The surface this binder covers is one face of a helix, together with a neighboring strand, on a DUF1659 domain-containing protein from Alphaproteobacteria. Several arginines, a lysine and a glutamate lie there among valines and a glycine.

The target sequence is: MKTTIGAFDAATKQVKVIFTEGEIRHERPVNAVMKDGNYDKIATKERVAEVARGVAVKISVGAISTPPVLELPTEAE

The starting design, an 87-residue minibinder, is: GESEEEIEEEILALIEKLAKDPDYSAEDIQDKLLARFIEKAAKKRDKKKLRMLLNVFKKAAKSDKLSKEIKKSLREIIEIIKKLIAQ

The two are predicted to dock like this:
């Protein structure tokens, strides 16, 4: 499984994370680790790695699927 | 190893600790619980341990001390464990 960590969003204190396993693509925010009010990138990566282990369990039982493409894909209406 | 009651206490204590932490969402807590308590038994296909964990998470989901959002996350874990057992 591949994990991609997006940029820190200071307004929400989250990072957007993309989890990819074969044809499954799952995207969700993960709350960043803050230390003394500052974004801790290393600790956030460690949290995301742990979250990824939980996501992998969900994928293994089909509890996560690729979200439907928006109504305007390359083959819109 | 650990008894069913000891594991239940660990799970509830961890949830209570994380629920007080503003840096944890219910979804982050759910994935942490799966990683910490379910992943090993799932990888080993240890159905006896998965059935024990199923009972523990069912009991945790009945707690009056937890928010509705966290209880929903625990019920989702219950469904995941059921699917792991069925594999």
């Amino acid at each position: 499984m591949k994990t991609t960590i997006g940029a820190f969003d200071a307004a929400t204190k989250q990072v957007k994370v993309i989890f990819t396993e074969g044809e499954i693509r799952h995207e969700r925010p993960v709350n960043a680790v803050m230390k003394d009010g500052n974004y801790d990138k290393i600790a956030t990566k460690e949290r995301v790695a742990e979250v990824a282990r939980g996501v992998a369990v969900k994928i293994s039982v089909g509890a996560i699927s690729t979200p439907p493409v928006l109504e305007l894909p390359t083959e819109a209406e | 190893g650990e008894s069913e009651e000891e594991i239940e206490e660990e799970i509830l204590a961890l949830i209570e600790k994380l629920a007080k932490d503003p840096d944890y969402s219910a979804e982050d807590i759910q994935d942490k619980l799966l990683a910490r308590f379910i992943e090993k038994a799932a990888k080993k296909r240890d159905k006896k341990k998965l059935r024990m964990l199923l009972n523990v998470f069912k009991k945790a989901a009945k707690s009056d001390k937890l928010s509705k959002e966290i209880k929903k996350s625990l019920r989702e874990i219950i469904e995941i464990i059921k699917k792991l057992i069925a594999q």

The binder's second helix supplies most of the contacts. Its E27, D28 and D31 form salt bridges with R28 on the target strand, while D31, K32 and E39 pair with K58, E50 and R53, respectively, on the target helix. The preceding binder loop meets target R47, and the fourth helix rests against target V61.

All structures and binding effects described here come from computation rather than measurement. Each step alters the current lead, the best design so far, which at first is the starting design.

## Step 1: S25F, A35D, E39L

Together, S25F, A35D and E39L are a large predicted loss for binding. F25 gains contact with target P29 and N31, but L39 gives up the salt bridge to target R53. D35 pairs with that arginine instead, yet loses alanine's contact with target E50, whose negative charge may make it a poor neighbor. The starting design remains the lead.

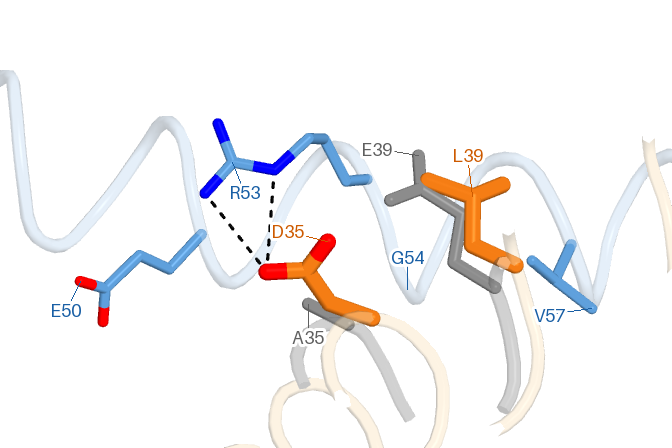
A35D and E39L are shown near target E50, R53 and V57, with old side chains gray, new ones orange and target residues blue. These views use one predicted model apiece and draw its polar contacts as dashes; a bond that most other predictions lack is treated as absent in the text.

## Step 2: D31Y, E39V

If D31Y and E39V are engineered into this binder, the target is expected to find it a looser partner. Y31 reaches target V55 and hydrogen-bonds to K58, but forfeits the salt bridges to R28 and K58, while V39 loses the one to target R53. The added surface apparently does not compensate, and the pair is discarded.

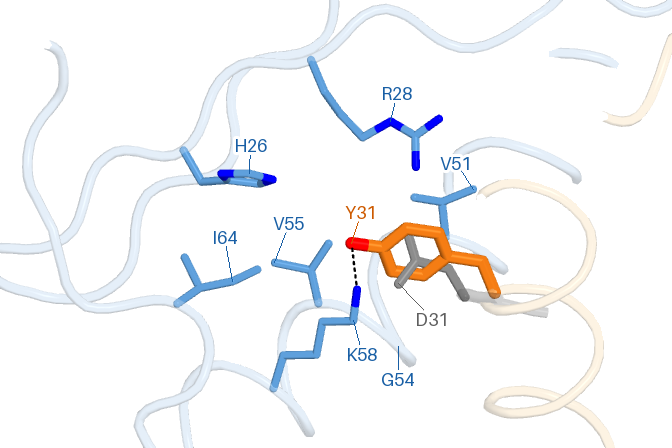
D31Y sits among target R28, V51, G54, V55 and K58.

## Step 3: E27W, D28E, A35E

The modelled affinity conferred by E27W, D28E and A35E falls far below that of the current lead. Binder positions 27 and 28 both lose their salt bridges to target R28, and the longer E28 only grazes the strand, missing aspartate's hydrogen bond. E35 pairs with target R53 as binder E39 lets go of it. None is kept.

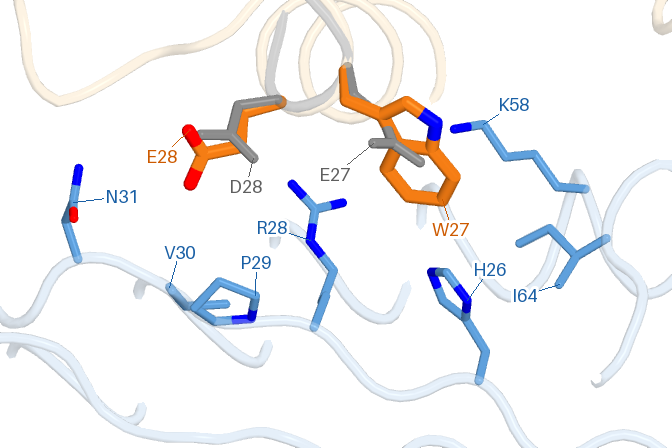
D28E and E27W appear by target H26, R28 and N31, with the old binder laid onto the new pose.

## Step 4: D31F, E39D, I80V

The combination D31F, E39D and I80V is predicted to be binding-neutral. F31 trades its salt bridges for broad contact extending to target V55 and I64. The shorter D39 no longer pairs with target R53, and V80 leaves target K58, which finds a partner in binder E76. Gains and losses plausibly cancel, and the lead stands.

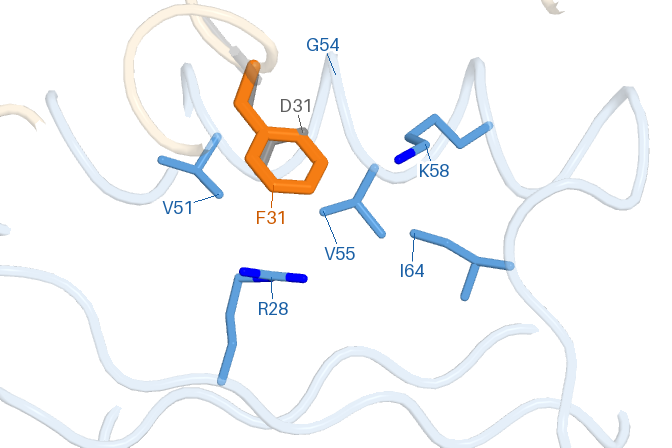
D31F faces target R28, V51, V55, K58 and I64.

## Step 5: D28Q, L34M, E39W

With D28Q, L34M and E39W built in, the binder is predicted to be a much looser partner. Q28 hydrogen-bonds to target N31, but neither it nor W39 has the charge to pair with an arginine. M34 shifts from target G54 and K58 to V57, and binder D31 loses touch with target V51 and G54, suggesting a poorer fit between the helices. All three are dropped.

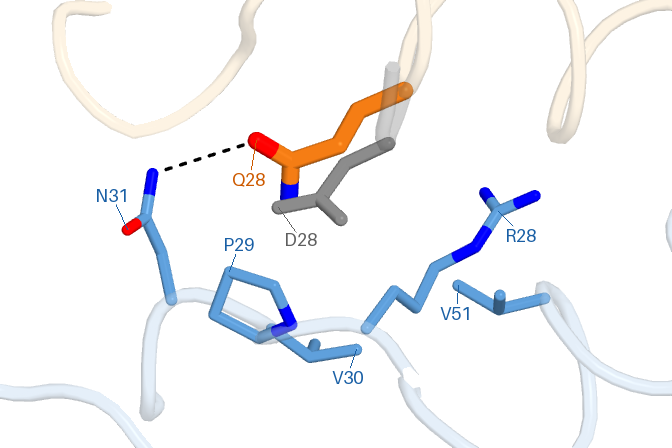
D28Q lies beside target R28, V30 and N31.

## Step 6: D23E, E27W

The computed affinity conferred by D23E and E27W trails that of the current lead. E23 reaches target V33 and M34 and forms a salt bridge with R47. W27 lies against target H26 and R28 but, as in step 3, loses both the backbone hydrogen bond and the salt bridge to R28. That may outweigh the new loop contacts, and the lead is unchanged.

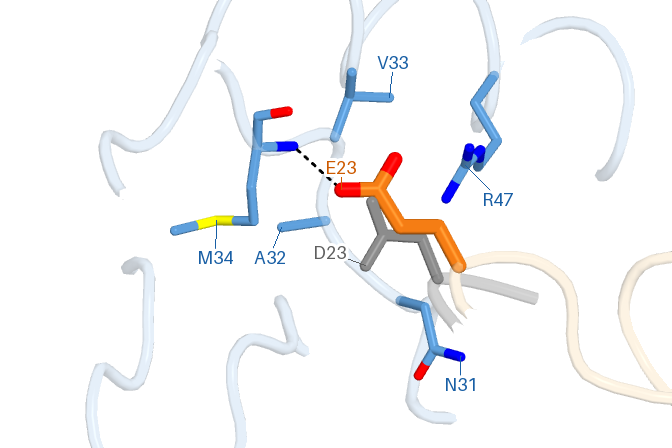
D23E is shown with target N31, V33, M34 and R47.

## Step 7: L14E, E27P

L14E with E27P is a predicted gain for binding. Binder position 14 has no steady target contact before or after. P27 keeps the backbone hydrogen bond to target R28 while shedding the salt bridge and packing. The contacts do not explain the gain, and neither substitution can be credited alone. Both enter the new lead.

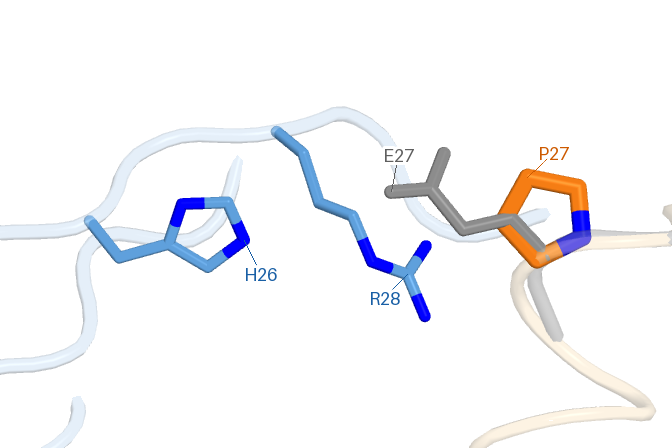
E27P sits next to target H26 and R28.

## Step 8: P27L, D31R, E39L

If P27L, D31R and E39L are introduced, the target is expected to find the binder a far looser partner. The complex cannot be modelled reliably, so the new contacts are unknown. Charge repulsion is a reasonable suspect, since R31 replaces an aspartate that paired with target R28 and K58. The variant is set aside.

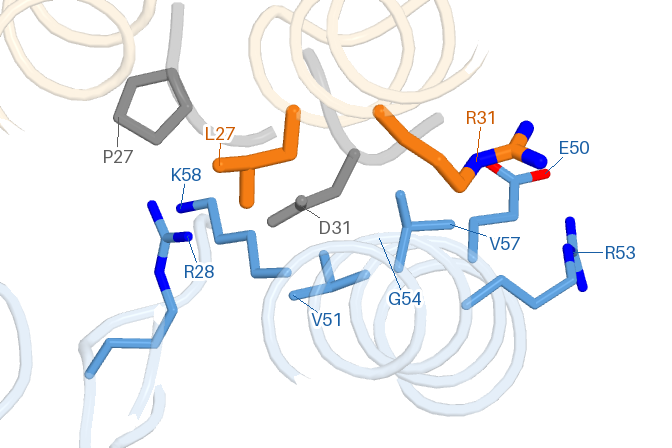
D31R and P27L are drawn with target R28, G54 and K58.

## Step 9: D23S, K32I, I80V

The predicted affinity conferred by D23S, K32I and I80V exceeds that of the current lead. S23 retains backbone hydrogen bonds to target N31 and R47 and adds a side-chain bond to R47. I32 still touches target E50, whose salt bridge passes from binder K32 to binder R36, while the smaller V80 only skims the target. The new polar contacts may help, though no substitution is isolated. All three are carried forward.

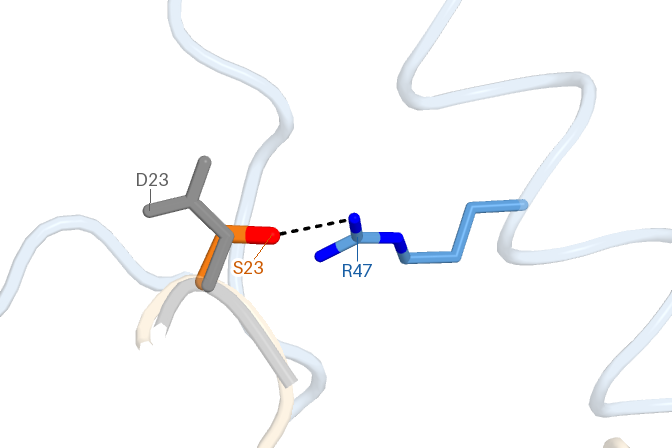
D23S appears beside target R47.

## Step 10: P27L, S73H

P27L with S73H is computed to be binding-neutral. L27 preserves the backbone hydrogen bond to target R28 and adds side-chain contact, while binder position 73 has no steady partner in either form. Proline's ring therefore seems dispensable, but the lead stays as it is.

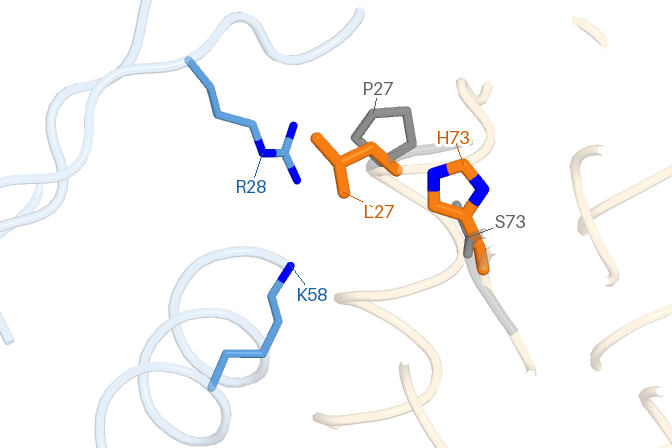
P27L and S73H are shown with target R28 and K58.

## Step 11: E8K, P27L, K65S

Given E8K, P27L and K65S, the binder is expected to be an essentially unchanged partner. L27 again leans on target R28. The charge changes at binder positions 8 and 65 lie outside the interface, which may be why they are tolerated. None is adopted.

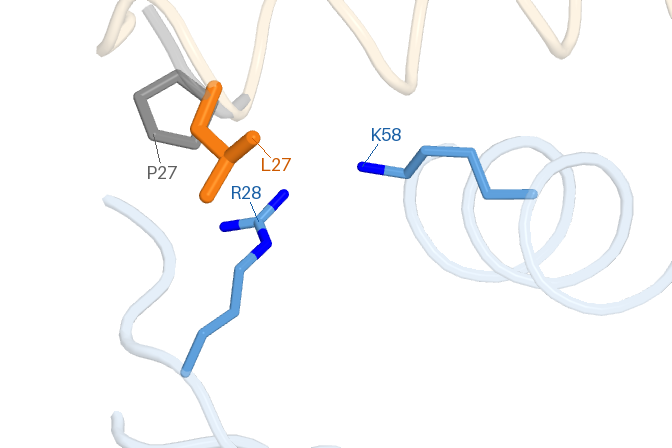
P27L is drawn with target R28 and K58.

## Step 12: S25Q, L34S, Q87F

The modelled affinity with S25Q, L34S and Q87F trails that of the current lead. Q25 gains a hydrogen bond to the backbone of target P29, but F87 loses one to that of target S60. Small, polar S34 gives up most of leucine's contact with target G54 and K58, a likely cost. The set is rejected.

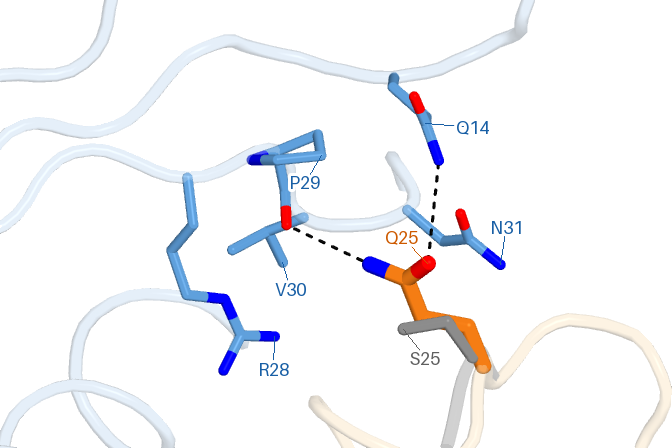
S25Q lies near target R28, P29 and N31.

## Step 13: S23W, L34N, K83F

S23W, L34N and K83F amount to a predicted loss for binding. W23 reaches target K13 and M34 but sacrifices serine's side-chain bond to R47. N34 loses contact with target K58, F83 stays against target V61, and binder Q87 loses its bond to target S60. A polar residue at binder position 34 is again a suspect, and the lead holds.

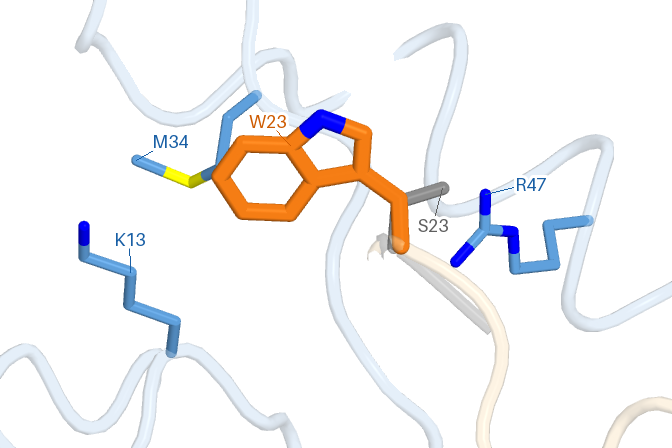
S23W appears with target K13, M34 and R47.

## Step 14: I38V, K49M

If I38V and K49M are engineered in, the target is predicted to find the binder much the same partner. Either side chain at binder position 38 only brushes target V57, and position 49 makes no steady contact, so little appears to be at stake. Neither is retained.

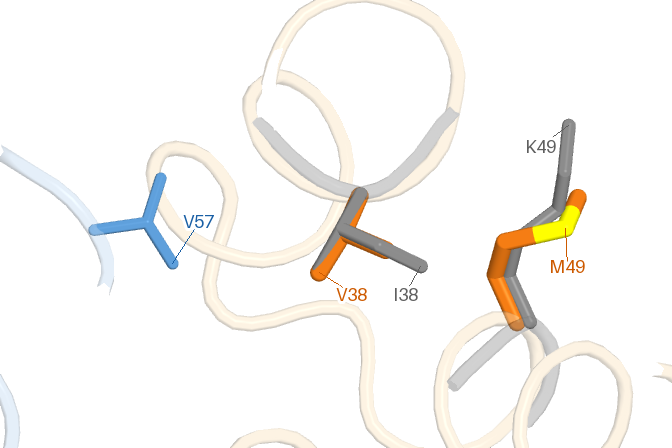
I38V and K49M are shown with target V57.

## Step 15: L34I, Q87N

The computed affinity conferred by L34I and Q87N roughly equals that of the current lead. I34 maintains contact with target G54 and K58 and adds V57, suggesting that another branched hydrophobic residue can serve here. N87 loses the hydrogen bond to target S60, which thus seems inessential. The lead is kept.

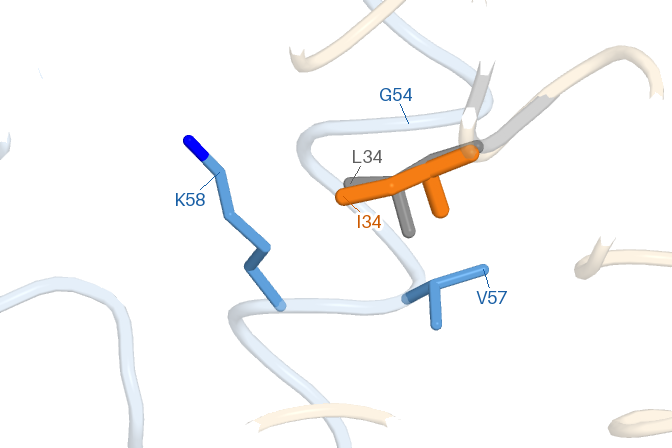
L34I faces target G54, V57 and K58.

## Step 16: P27L, K65S

P27L with K65S is predicted to be binding-neutral. L27 adds its usual contact with target R28, and S65 stays clear of the target. This is step 11 without E8K, so that charge reversal appears to matter little. The lead does not change.

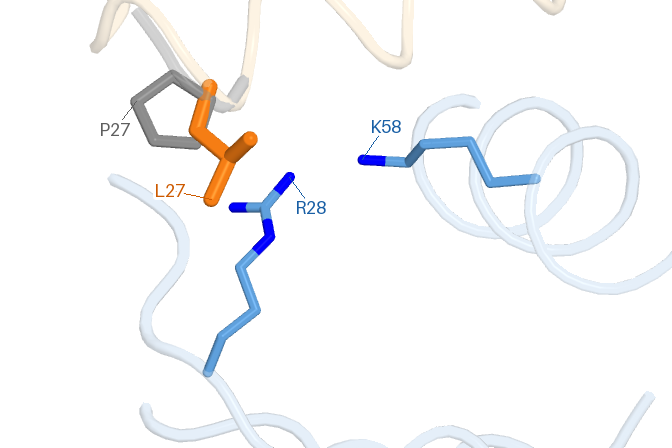
P27L is seen alongside target R28 and K58.

## Step 17: Q30W, E39D, Q87L

With Q30W, E39D and Q87L installed, the binder is expected to be a much looser partner. W30 touches target K58 without glutamine's hydrogen bond, D39 falls short of target R53, and L87 loses the bond to target S60. Since step 15 tolerates that last loss, suspicion falls on binder positions 30 and 39, although E39D is also part of the neutral step 4. All are discarded.

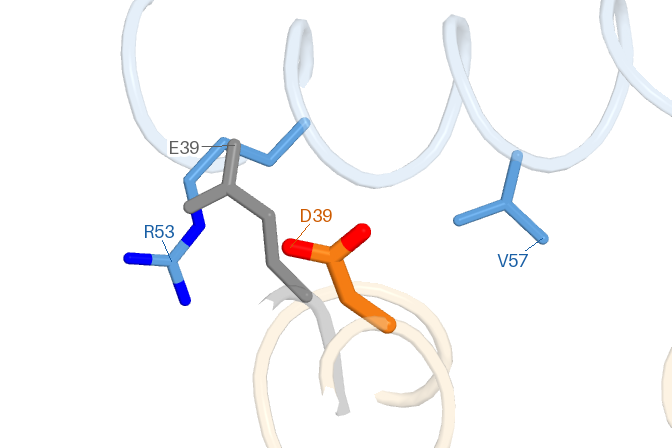
E39D is shown near target R53 and V57.

## Step 18: P27L, I70V

The predicted affinity with P27L and I70V about matches that of the current lead. L27 once more keeps the backbone bond to target R28, and binder position 70 has no steady target contact. Extra packing against this arginine seems to bring little, and neither substitution is taken up.

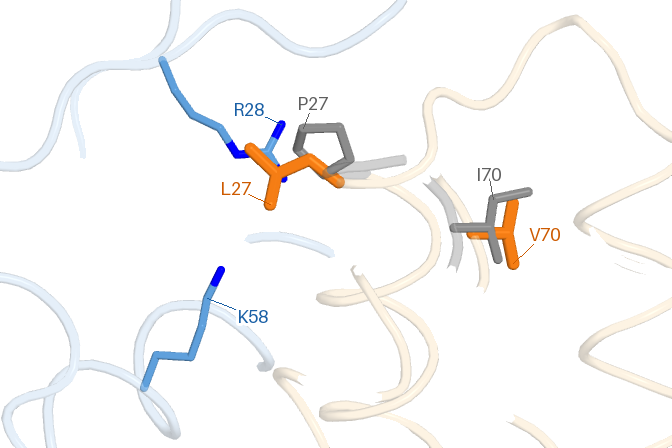
P27L and I70V appear with target R28 and K58.

## Step 19: Q30E, S63M

Q30E with S63M is computed to be binding-neutral. E30 replaces the hydrogen bond to target K58 with a salt bridge, while binder position 63 remains off the interface. The lysine apparently accepts either polar partner, and the lead stands.

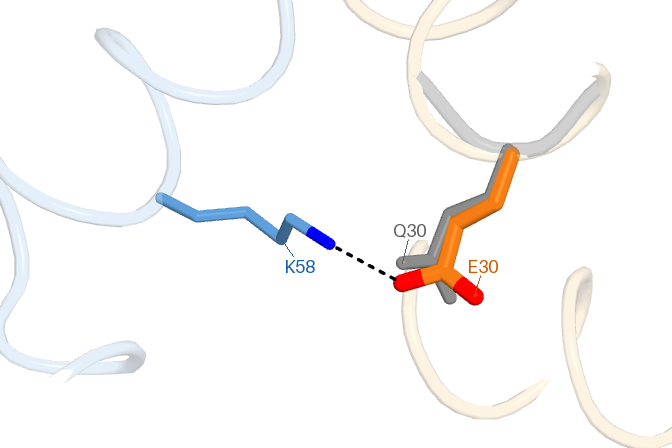
Q30E sits beside target K58.

## The resulting design and what the target favors

The best design overall comes from step 9 and carries L14E, D23S, E27P, K32I and I80V. It is predicted to bind better than the starting design, through a confidently modelled interface.

Its sequence is: GESEEEIEEEILAEIEKLAKDPSYSAPDIQDILLARFIEKAAKKRDKKKLRMLLNVFKKAAKSDKLSKEIKKSLREIIEVIKKLIAQ

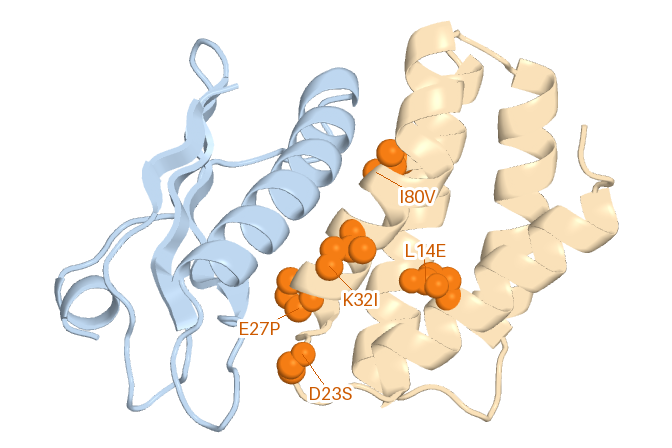
The whole final complex shows the target in pale blue and the binder in pale orange, with side chains that differ from the start as orange spheres.

The predictions favor a second helix that meets the target's positive charges with acids: binder D28 and D31 for target R28, D31 also for target K58, and E39 for target R53. Length appears to count, as glutamate at binder position 28 and aspartate at 39 both miss their salt bridges. Phenylalanine at 31 is tolerated in one combination. Position 30 suits glutamine or glutamate, position 34 leucine or isoleucine over target G54, and position 35 is best left as alanine.

Around this center, the favored design has S23 hydrogen-bonded to target R47, I32 and R36 against target E50, and K83 and L84 against target V61. At binder position 27, proline and leucine serve about equally, both preserving the backbone bond to target R28.

The predictions discourage binder variants with tryptophan at 27 or 30, arginine at 31, small polar residues at 34, acids at 35 or hydrophobic residues at 39. Because the substitutions come in groups, these warnings are inferences. Their common lesson is that added bulk, bought at the expense of a well-placed polar contact, brings no predicted gain in these designs.